# Side-chain preferences of an antibody Fv modelled against a SleB domain protein

The target was a cell wall hydrolase SleB domain-containing protein from Sphingomonadales: MKSDNKESAIIFKPGTGSFVNEVPKAETENSQQDIVEDANGASSLQELVSMQNTDINLSEEMHCLAGTIFFESKGESLAGQLAVAKVVLNRASSGRFPGSICGVVYQRSQFSFVRGGKMPKINTSKKSWKNAVAIAQIAMNDSWDSKVENALYFHATHVSPGWRKQRIGRIDNHVFYR

The starting antibody Fv had these variable domains: VH: DVQLQESGPSLVKPSQTLSLTCSVTGDRVFFRPRSWIRKFPGNRLEYMGYVLFDGITYYNPSLKSRISITRDTSKNQYYLDLNSVTTEDTATYYCANRNFRYWGQGTLVTVSA VL: DIVLTQSPATLSVTPGNSVSLSCRASQSVSIAVHWYQQKSHESPRLLIKYTDNLESGIPSRFSGSGSGTDFTLSINSVETEDFGMYFCQQDNLLSTTFGGGTKLEIK

Structure prediction before any mutation:
Amino acid sequence: MKSDNKESAIIFKPGTGSFVNEVPKAETENSQQDIVEDANGASSLQELVSMQNTDINLSEEMHCLAGTIFFESKGESLAGQLAVAKVVLNRASSGRFPGSICGVVYQRSQFSFVRGGKMPKINTSKKSWKNAVAIAQIAMNDSWDSKVENALYFHATHVSPGWRKQRIGRIDNHVFYR
Amino acid sequence: DVQLQESGPSLVKPSQTLSLTCSVTGDRVFFRPRSWIRKFPGNRLEYMGYVLFDGITYYNPSLKSRISITRDTSKNQYYLDLNSVTTEDTATYYCANRNFRYWGQGTLVTVSA
Amino acid sequence: DIVLTQSPATLSVTPGNSVSLSCRASQSVSIAVHWYQQKSHESPRLLIKYTDNLESGIPSRFSGSGSGTDFTLSINSVETEDFGMYFCQQDNLLSTTFGGGTKLEIK
């Protein structure tokens, strides 16, 4: 709750439900018959999360993203978890931060859960870990919007960072900035 | 600021391949799904497809046999190739993020003998 | 493919009056309809996501409603800057499709 990095302002957008078509089953020619059925997009973030396959081996980059969601936001709503994921991705993409997800996550003094430059051990059987993995997939596929979509910084609501960044909004226990 | 800009030929002959480039600034191409959309004369929009961070593509079924979307992360660019064009492929072509919040300015491509 | 039918194709209005633009889907898309404005020589601009969520920076005179197959974009007290093309769009498992557009023009 104190480990956030707090330099951002952002344009707010709610997410969309078009997004199940990012599910890996649709990626091959043989899987196209599985999508012939008339299916509507997810109507909520919770529904979209339930559709993700989380029993997979993660790349190092995806593990860094999911781990950050898990430690920084596991007590937050799914929308709050997605917002944290978007901040990490926005940083990695922006050119103002390290150019990899793990580089952003291990950046010195950014995330208090990172001690000695290492991710803590995670019990991957927990639902909160499975949710973090699903949210990481959704964020990477850009399959659901966040009301703080372009945020670069956030802090816990009880922290007063004293910075002059443009506040975008609050989700759960985090305030988000550009 | 994130900016997308299309470049490529404005005139292509029938049966040739239309090749366009989207140059991205203010954002790294690798970390976001990247898409192409076109607008025909008469204002009809058609979604063409996208490429994901891991290289997996999704193409509009009406174009699947003719379309390729690729990228070069070292140049921070992504590309559209549309094979075997006809005059019916005359349109303004846009690159955009998958969420359609960032669009290029569009480039008109005319397919004419 | 899910077909989106927009009506009317052209809508003439005097500034200050209110209008409603229709988008009808060939099958249910729940609330996953989004609206865009495109003025001459510009790229499309997102107005509304998920039927009724107004984008940041879009004037409050724009609103949306609907569900399932029938969706409406409403503009209260049309201003001269509002004239142009309006498109609806849906996303689902199978594809992303756009409606044919409604041209909003001065009467």

Numbering is sequential along each chain rather than following an antibody scheme. Binder residues carry HC (heavy chain) or LC (light chain), and unprefixed residues belong to the target. All structures and binding outcomes were predicted by computer, not measured.

The site combined helices and loops. Initially, CDR-H1 lay against Asn90, Ala92, Ser93, Gly99 and Ile101, CDR-H2 against Met140 and Asn141, CDR-H3 against Asp142 and Asp145, and CDR-L3 against Ala39 and Asn40. Each variant was compared with the parent, the best design up to that point.

## Around Ser93 and Asp145

HC D27N + LC Y50F was predicted to bind far worse. HC Asp27 had hydrogen-bonded to Ser93, whereas the neutral amide only rested against it, and HC Arg28 also lost a hydrogen bond to that serine. LC Phe50 packed more closely on Trp144 and Asp145 than the tyrosine had. The loosened hold on Ser93 was a plausible cause, although neither substitution was tried alone.

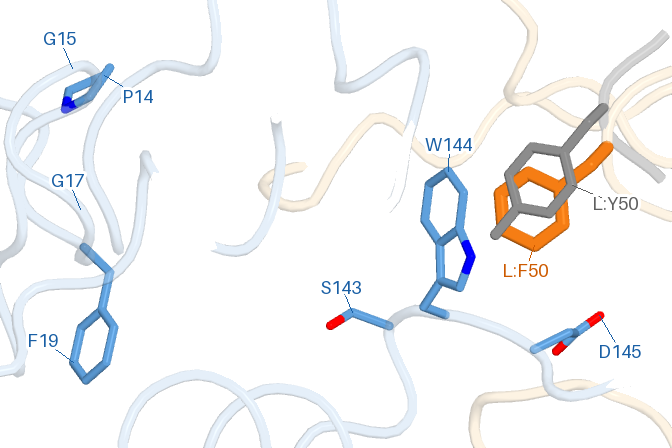
LC Y50F near Ser143, Trp144 and Asp145, with the old side chain gray, the new one orange and target residues blue. Only one of the repeated predictions is pictured each time, with dashes for its possible hydrogen bonds; a bond that most other predictions lack is treated as absent in the text.

With HC R98F + HC R101H, the modelled interaction became much weaker. HC Arg98 had bonded to the backbone of Asp142, and HC Arg101 had formed a salt bridge with Asp145. The variant could not be placed reliably, so its contacts were unknown, but removing two positive charges probably suited this acidic stretch poorly.

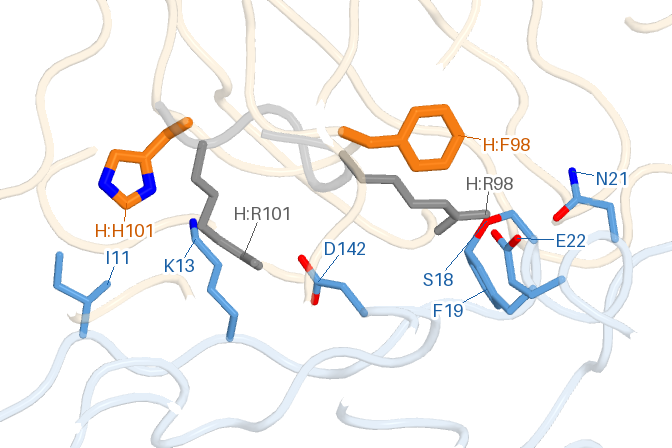
HC R98F + HC R101H laid onto the parent's pose, with target residues including Ile11, Lys13, Phe19 and Asp142.

HC R28T + LC I31N produced a large predicted loss. HC Arg28 had hydrogen-bonded to Ala92 and Ser93 and reached Gly99, while the short, branched threonine kept only packing against Ser93. LC Asn31 gave up a marginal contact with Ser43, and the Fv adopted a different pose. Losing the arginine's network seemed the likelier explanation.

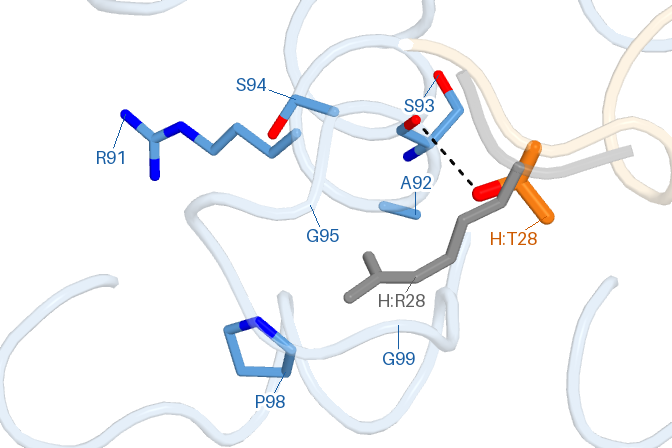
HC R28T beside Ala92, Ser93 and Gly99.

HC F30S was predicted to be severely damaging, although neither side chain made steady contact with the target. The pose shifted, and HC Arg28 lost its hydrogen bonds to Ala92 and Ser93. The phenylalanine may therefore have supported the shape of CDR-H1 in a way that a small polar residue could not.

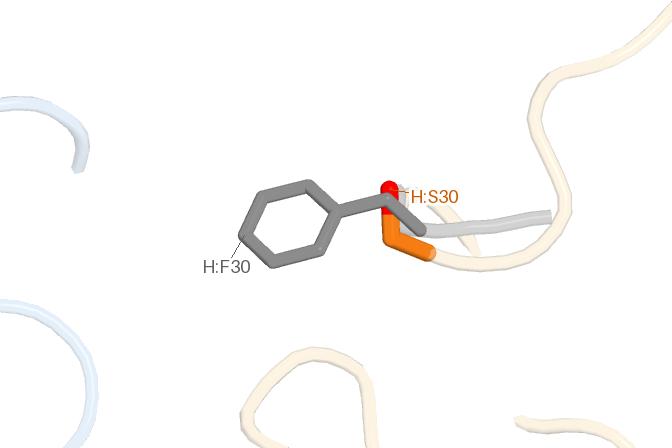
HC F30S, with the old binder laid onto the new pose and no target residue close enough to draw.

## CDR-H2 and CDR-L1

HC F53Y + HC I56N gave a predicted gain and became the parent. HC Phe53 had packed on Met140, and the tyrosine lay against both Met140 and Met62, whose flexible, sulfur-containing side chains suit aromatic rings. HC Asn56 grazed Pro14, where isoleucine had made no steady contact, and HC Arg98 gained a bond to the Asn141 backbone. Neither substitution could be credited alone, and phenylalanine had also reached Met62 in variants that fared poorly.

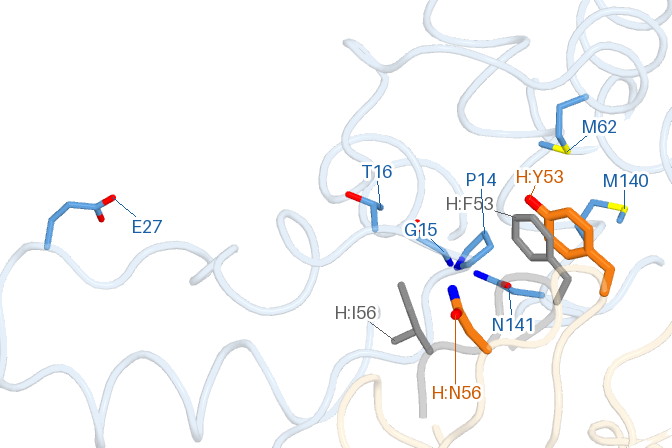
HC F53Y + HC I56N with nearby Pro14, Met62, Met140 and Asn141.

HC Y53D was expected to hurt binding greatly. It exchanged the ring lying on Met62 and Met140 for a short carboxylate, and no dependable pose emerged. The methionines presumably favored a broad nonpolar surface, which phenylalanine and tyrosine both offered.

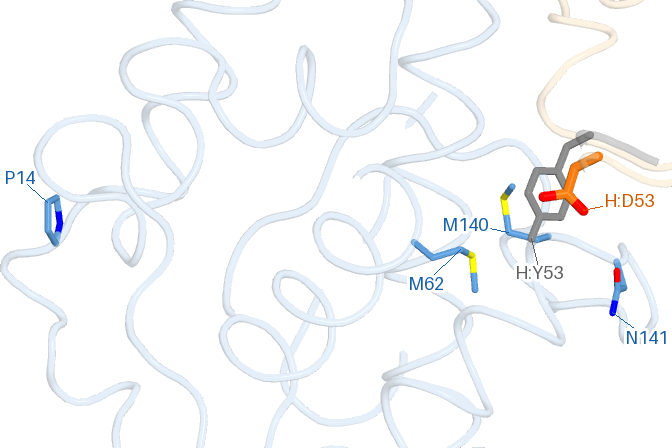
HC Y53D with Pro14, Met62, Met140 and Asn141.

LC A32K strengthened the modelled interaction and was carried forward. Alanine had made no steady contact, whereas lysine hydrogen-bonded to Asn40 and the Ala42 backbone, probably because its long chain brought an amino group within reach of that loop. The Fv took up a different pose, so the benefit may have extended beyond these bonds. In this new parent, HC Tyr50, HC Tyr58, HC Arg98 and LC Thr96 all contacted Asp38.

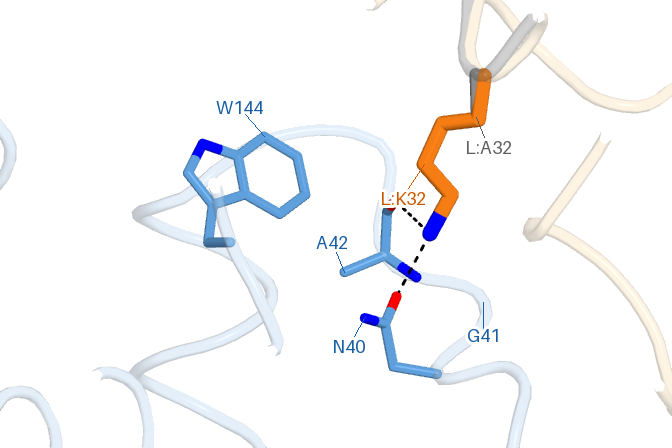
LC A32K beside Asn40, Gly41, Ala42 and Trp144, with the old binder laid onto the new pose.

## CDR-H1 and the loops facing Asp38 and Asp142

HC F31L was predicted to bind worse. Phenylalanine had spanned Ala92, Ser93, Gly99, Ser100 and Ile101, but leucine reached only the first two, and HC Arg28 lost a hydrogen bond to Ser93. Hydrophobicity alone was apparently insufficient here without the breadth of a flat ring.

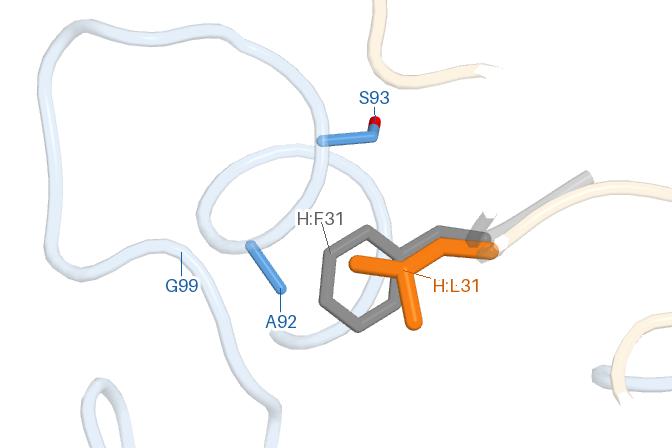
HC F31L near Ala92, Ser93 and Gly99, with the old binder laid onto the new pose.

A large predicted loss followed HC P33A + LC T96I. HC Ala33 gained a backbone hydrogen bond with Met140 but lost the proline's packing on Asp142, and HC Arg28 lost its bonds to Ala92 and Ser93. LC Ile96, which has no hydroxyl, made neither of the threonine's bonds to Asp38. A more flexible CDR-H1, the loss at Asp38, or both could have been responsible.

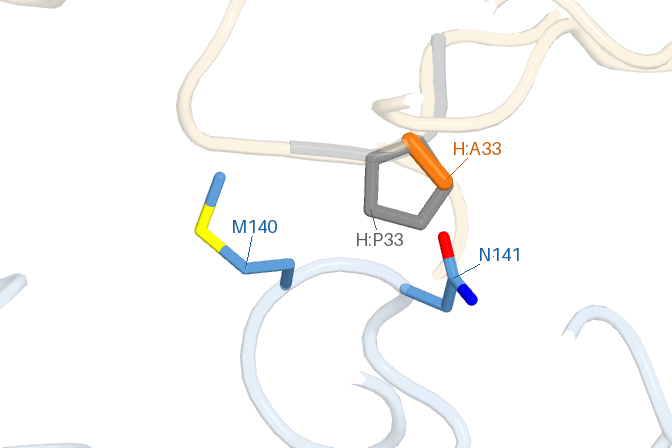
HC P33A beside Met140 and Asn141, with the old binder laid onto the new pose.

HC N99Y + LC S30T weakened the modelled interaction. HC Asn99 had hydrogen-bonded to Asp142 and Glu149; tyrosine instead packed along Asp142, Ser143 and Asp145 and bonded to the Ser143 backbone. LC Thr30 traded the serine's hydrogen bond to Ser43 for packing, and several HC contacts with Asp38 disappeared. The added bulk seemingly did not make up for the displaced polar contacts.

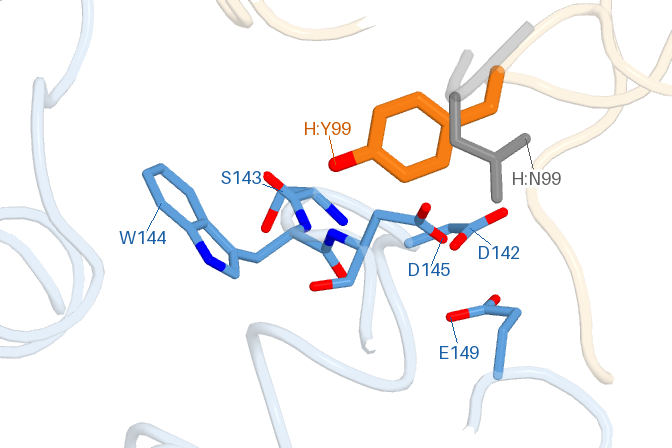
HC N99Y with Asp142, Ser143, Asp145 and Glu149.

HC F31L + LC E55M was predicted to be strongly damaging. The leucine again covered only Ala92 and Ser93, while HC Arg28 lost a bond to Ser93 and HC Arg98 its salt bridge with Asp38. LC position 55 made no steady target contact in either form, so direct contacts did not explain why the loss exceeded that of HC F31L alone.

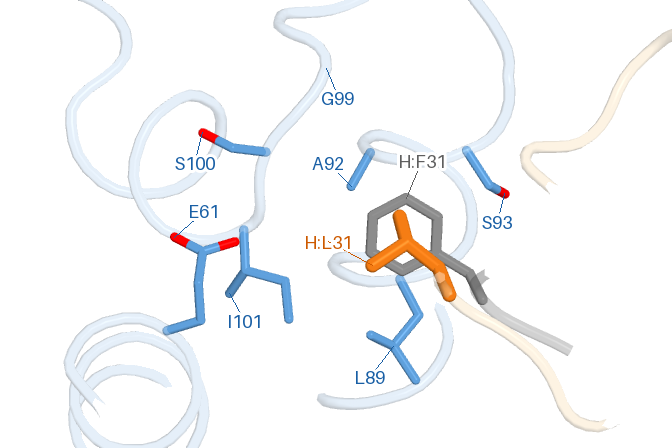
HC F31L with Ala92, Ser93, Gly99, Ser100 and Ile101.

HC F31L + LC L93T was also expected to hurt. Here the leucine retained Ile101 but missed Gly99 and Ser100, and HC Arg28 slipped from Ser93 to bond with the Gly99 backbone. LC Thr93 merely swapped a faint contact with Ala39 for one with Asn40. The missing ring was thus the likelier cause.

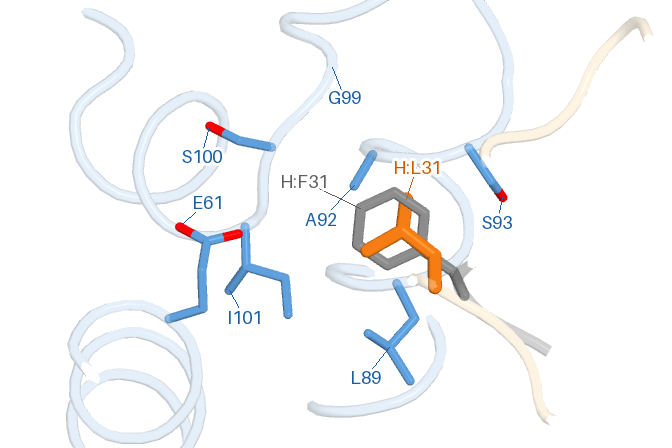
HC F31L near Leu89, Ala92, Ser93 and Ile101.

HC L52Y brought a predicted loss. Leucine had packed against Val36 and Asn141, and tyrosine kept only Asn141. As the pose shifted, HC Arg98 lost its bond to Asn141 and LC Thr96 its bonds to Asp38, suggesting that the larger ring fitted this space poorly.

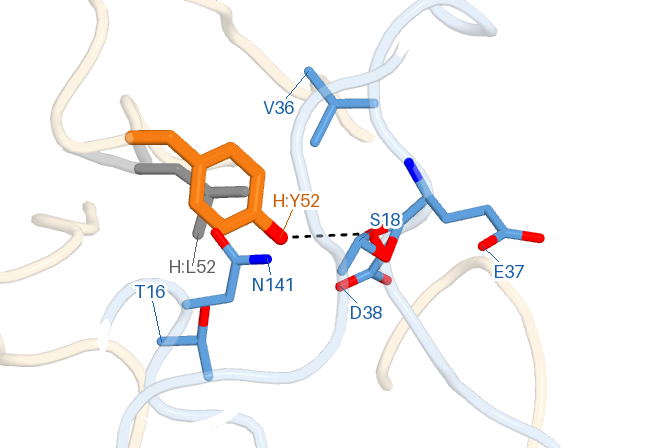
HC L52Y with Val36, Glu37, Asp38 and Asn141.

For HC R28K + HC F31L, predicted binding was far worse. Lysine only brushed Gly99 and reproduced none of the arginine's hydrogen bonds, while leucine again missed Gly99 and Ser100. Several HC contacts with Asp38 also vanished. Since the loss exceeded that of HC F31L alone, positive charge at HC position 28 appeared insufficient without arginine's shape and bonding capacity.

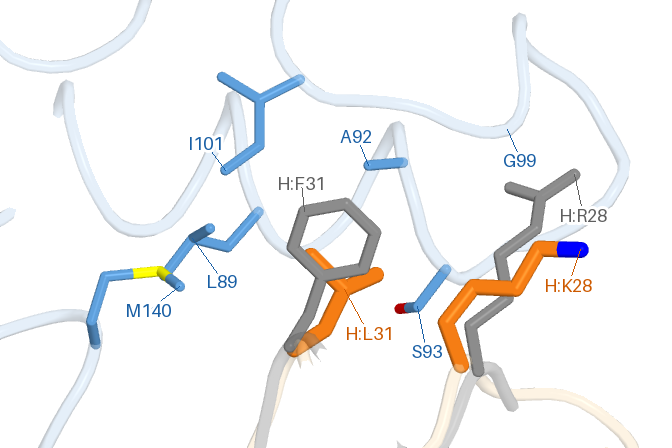
HC R28K + HC F31L near Ala92, Ser93, Gly99 and Ile101, with the old binder laid onto the new pose.

## The interface as a whole

The best design carried HC F53Y + HC I56N + LC A32K. It had a confidently modelled interface and was predicted to bind far better than the starting Fv.

Its sequences were: VH: DVQLQESGPSLVKPSQTLSLTCSVTGDRVFFRPRSWIRKFPGNRLEYMGYVLYDGNTYYNPSLKSRISITRDTSKNQYYLDLNSVTTEDTATYYCANRNFRYWGQGTLVTVSA VL: DIVLTQSPATLSVTPGNSVSLSCRASQSVSIKVHWYQQKSHESPRLLIKYTDNLESGIPSRFSGSGSGTDFTLSINSVETEDFGMYFCQQDNLLSTTFGGGTKLEIK

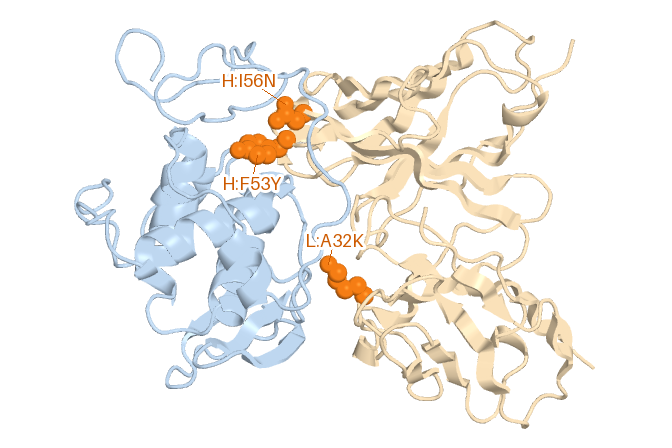
The final complex, with the target pale blue, the binder pale orange and side chains that differ from the start shown as orange spheres.

Around Ser93, the predictions favored an intact CDR-H1, with arginine at HC 28 for hydrogen bonding and phenylalanine at HC 30 and HC 31 for apparent loop support and broad packing. They favored an aromatic ring at HC 53 against Met62 and Met140, a compact leucine at HC 52 against Val36 and Asn141, and lysine at LC 32 to reach Asn40 and Ala42.

On the less certain evidence of paired substitutions, they also supported keeping HC Asp27 and HC Pro33, and facing the acidic Asp38, Asp142, Asp145 and Glu149 with positive charges or hydrogen-bond donors: HC Arg98, HC Asn99, HC Arg101 and LC Thr96. The changes to avoid were smaller side chains in CDR-H1, a carboxylate against the methionines, a bulky ring at HC 52, and packing gained at the expense of the hydrogen bonds to Ser93 or Asp38.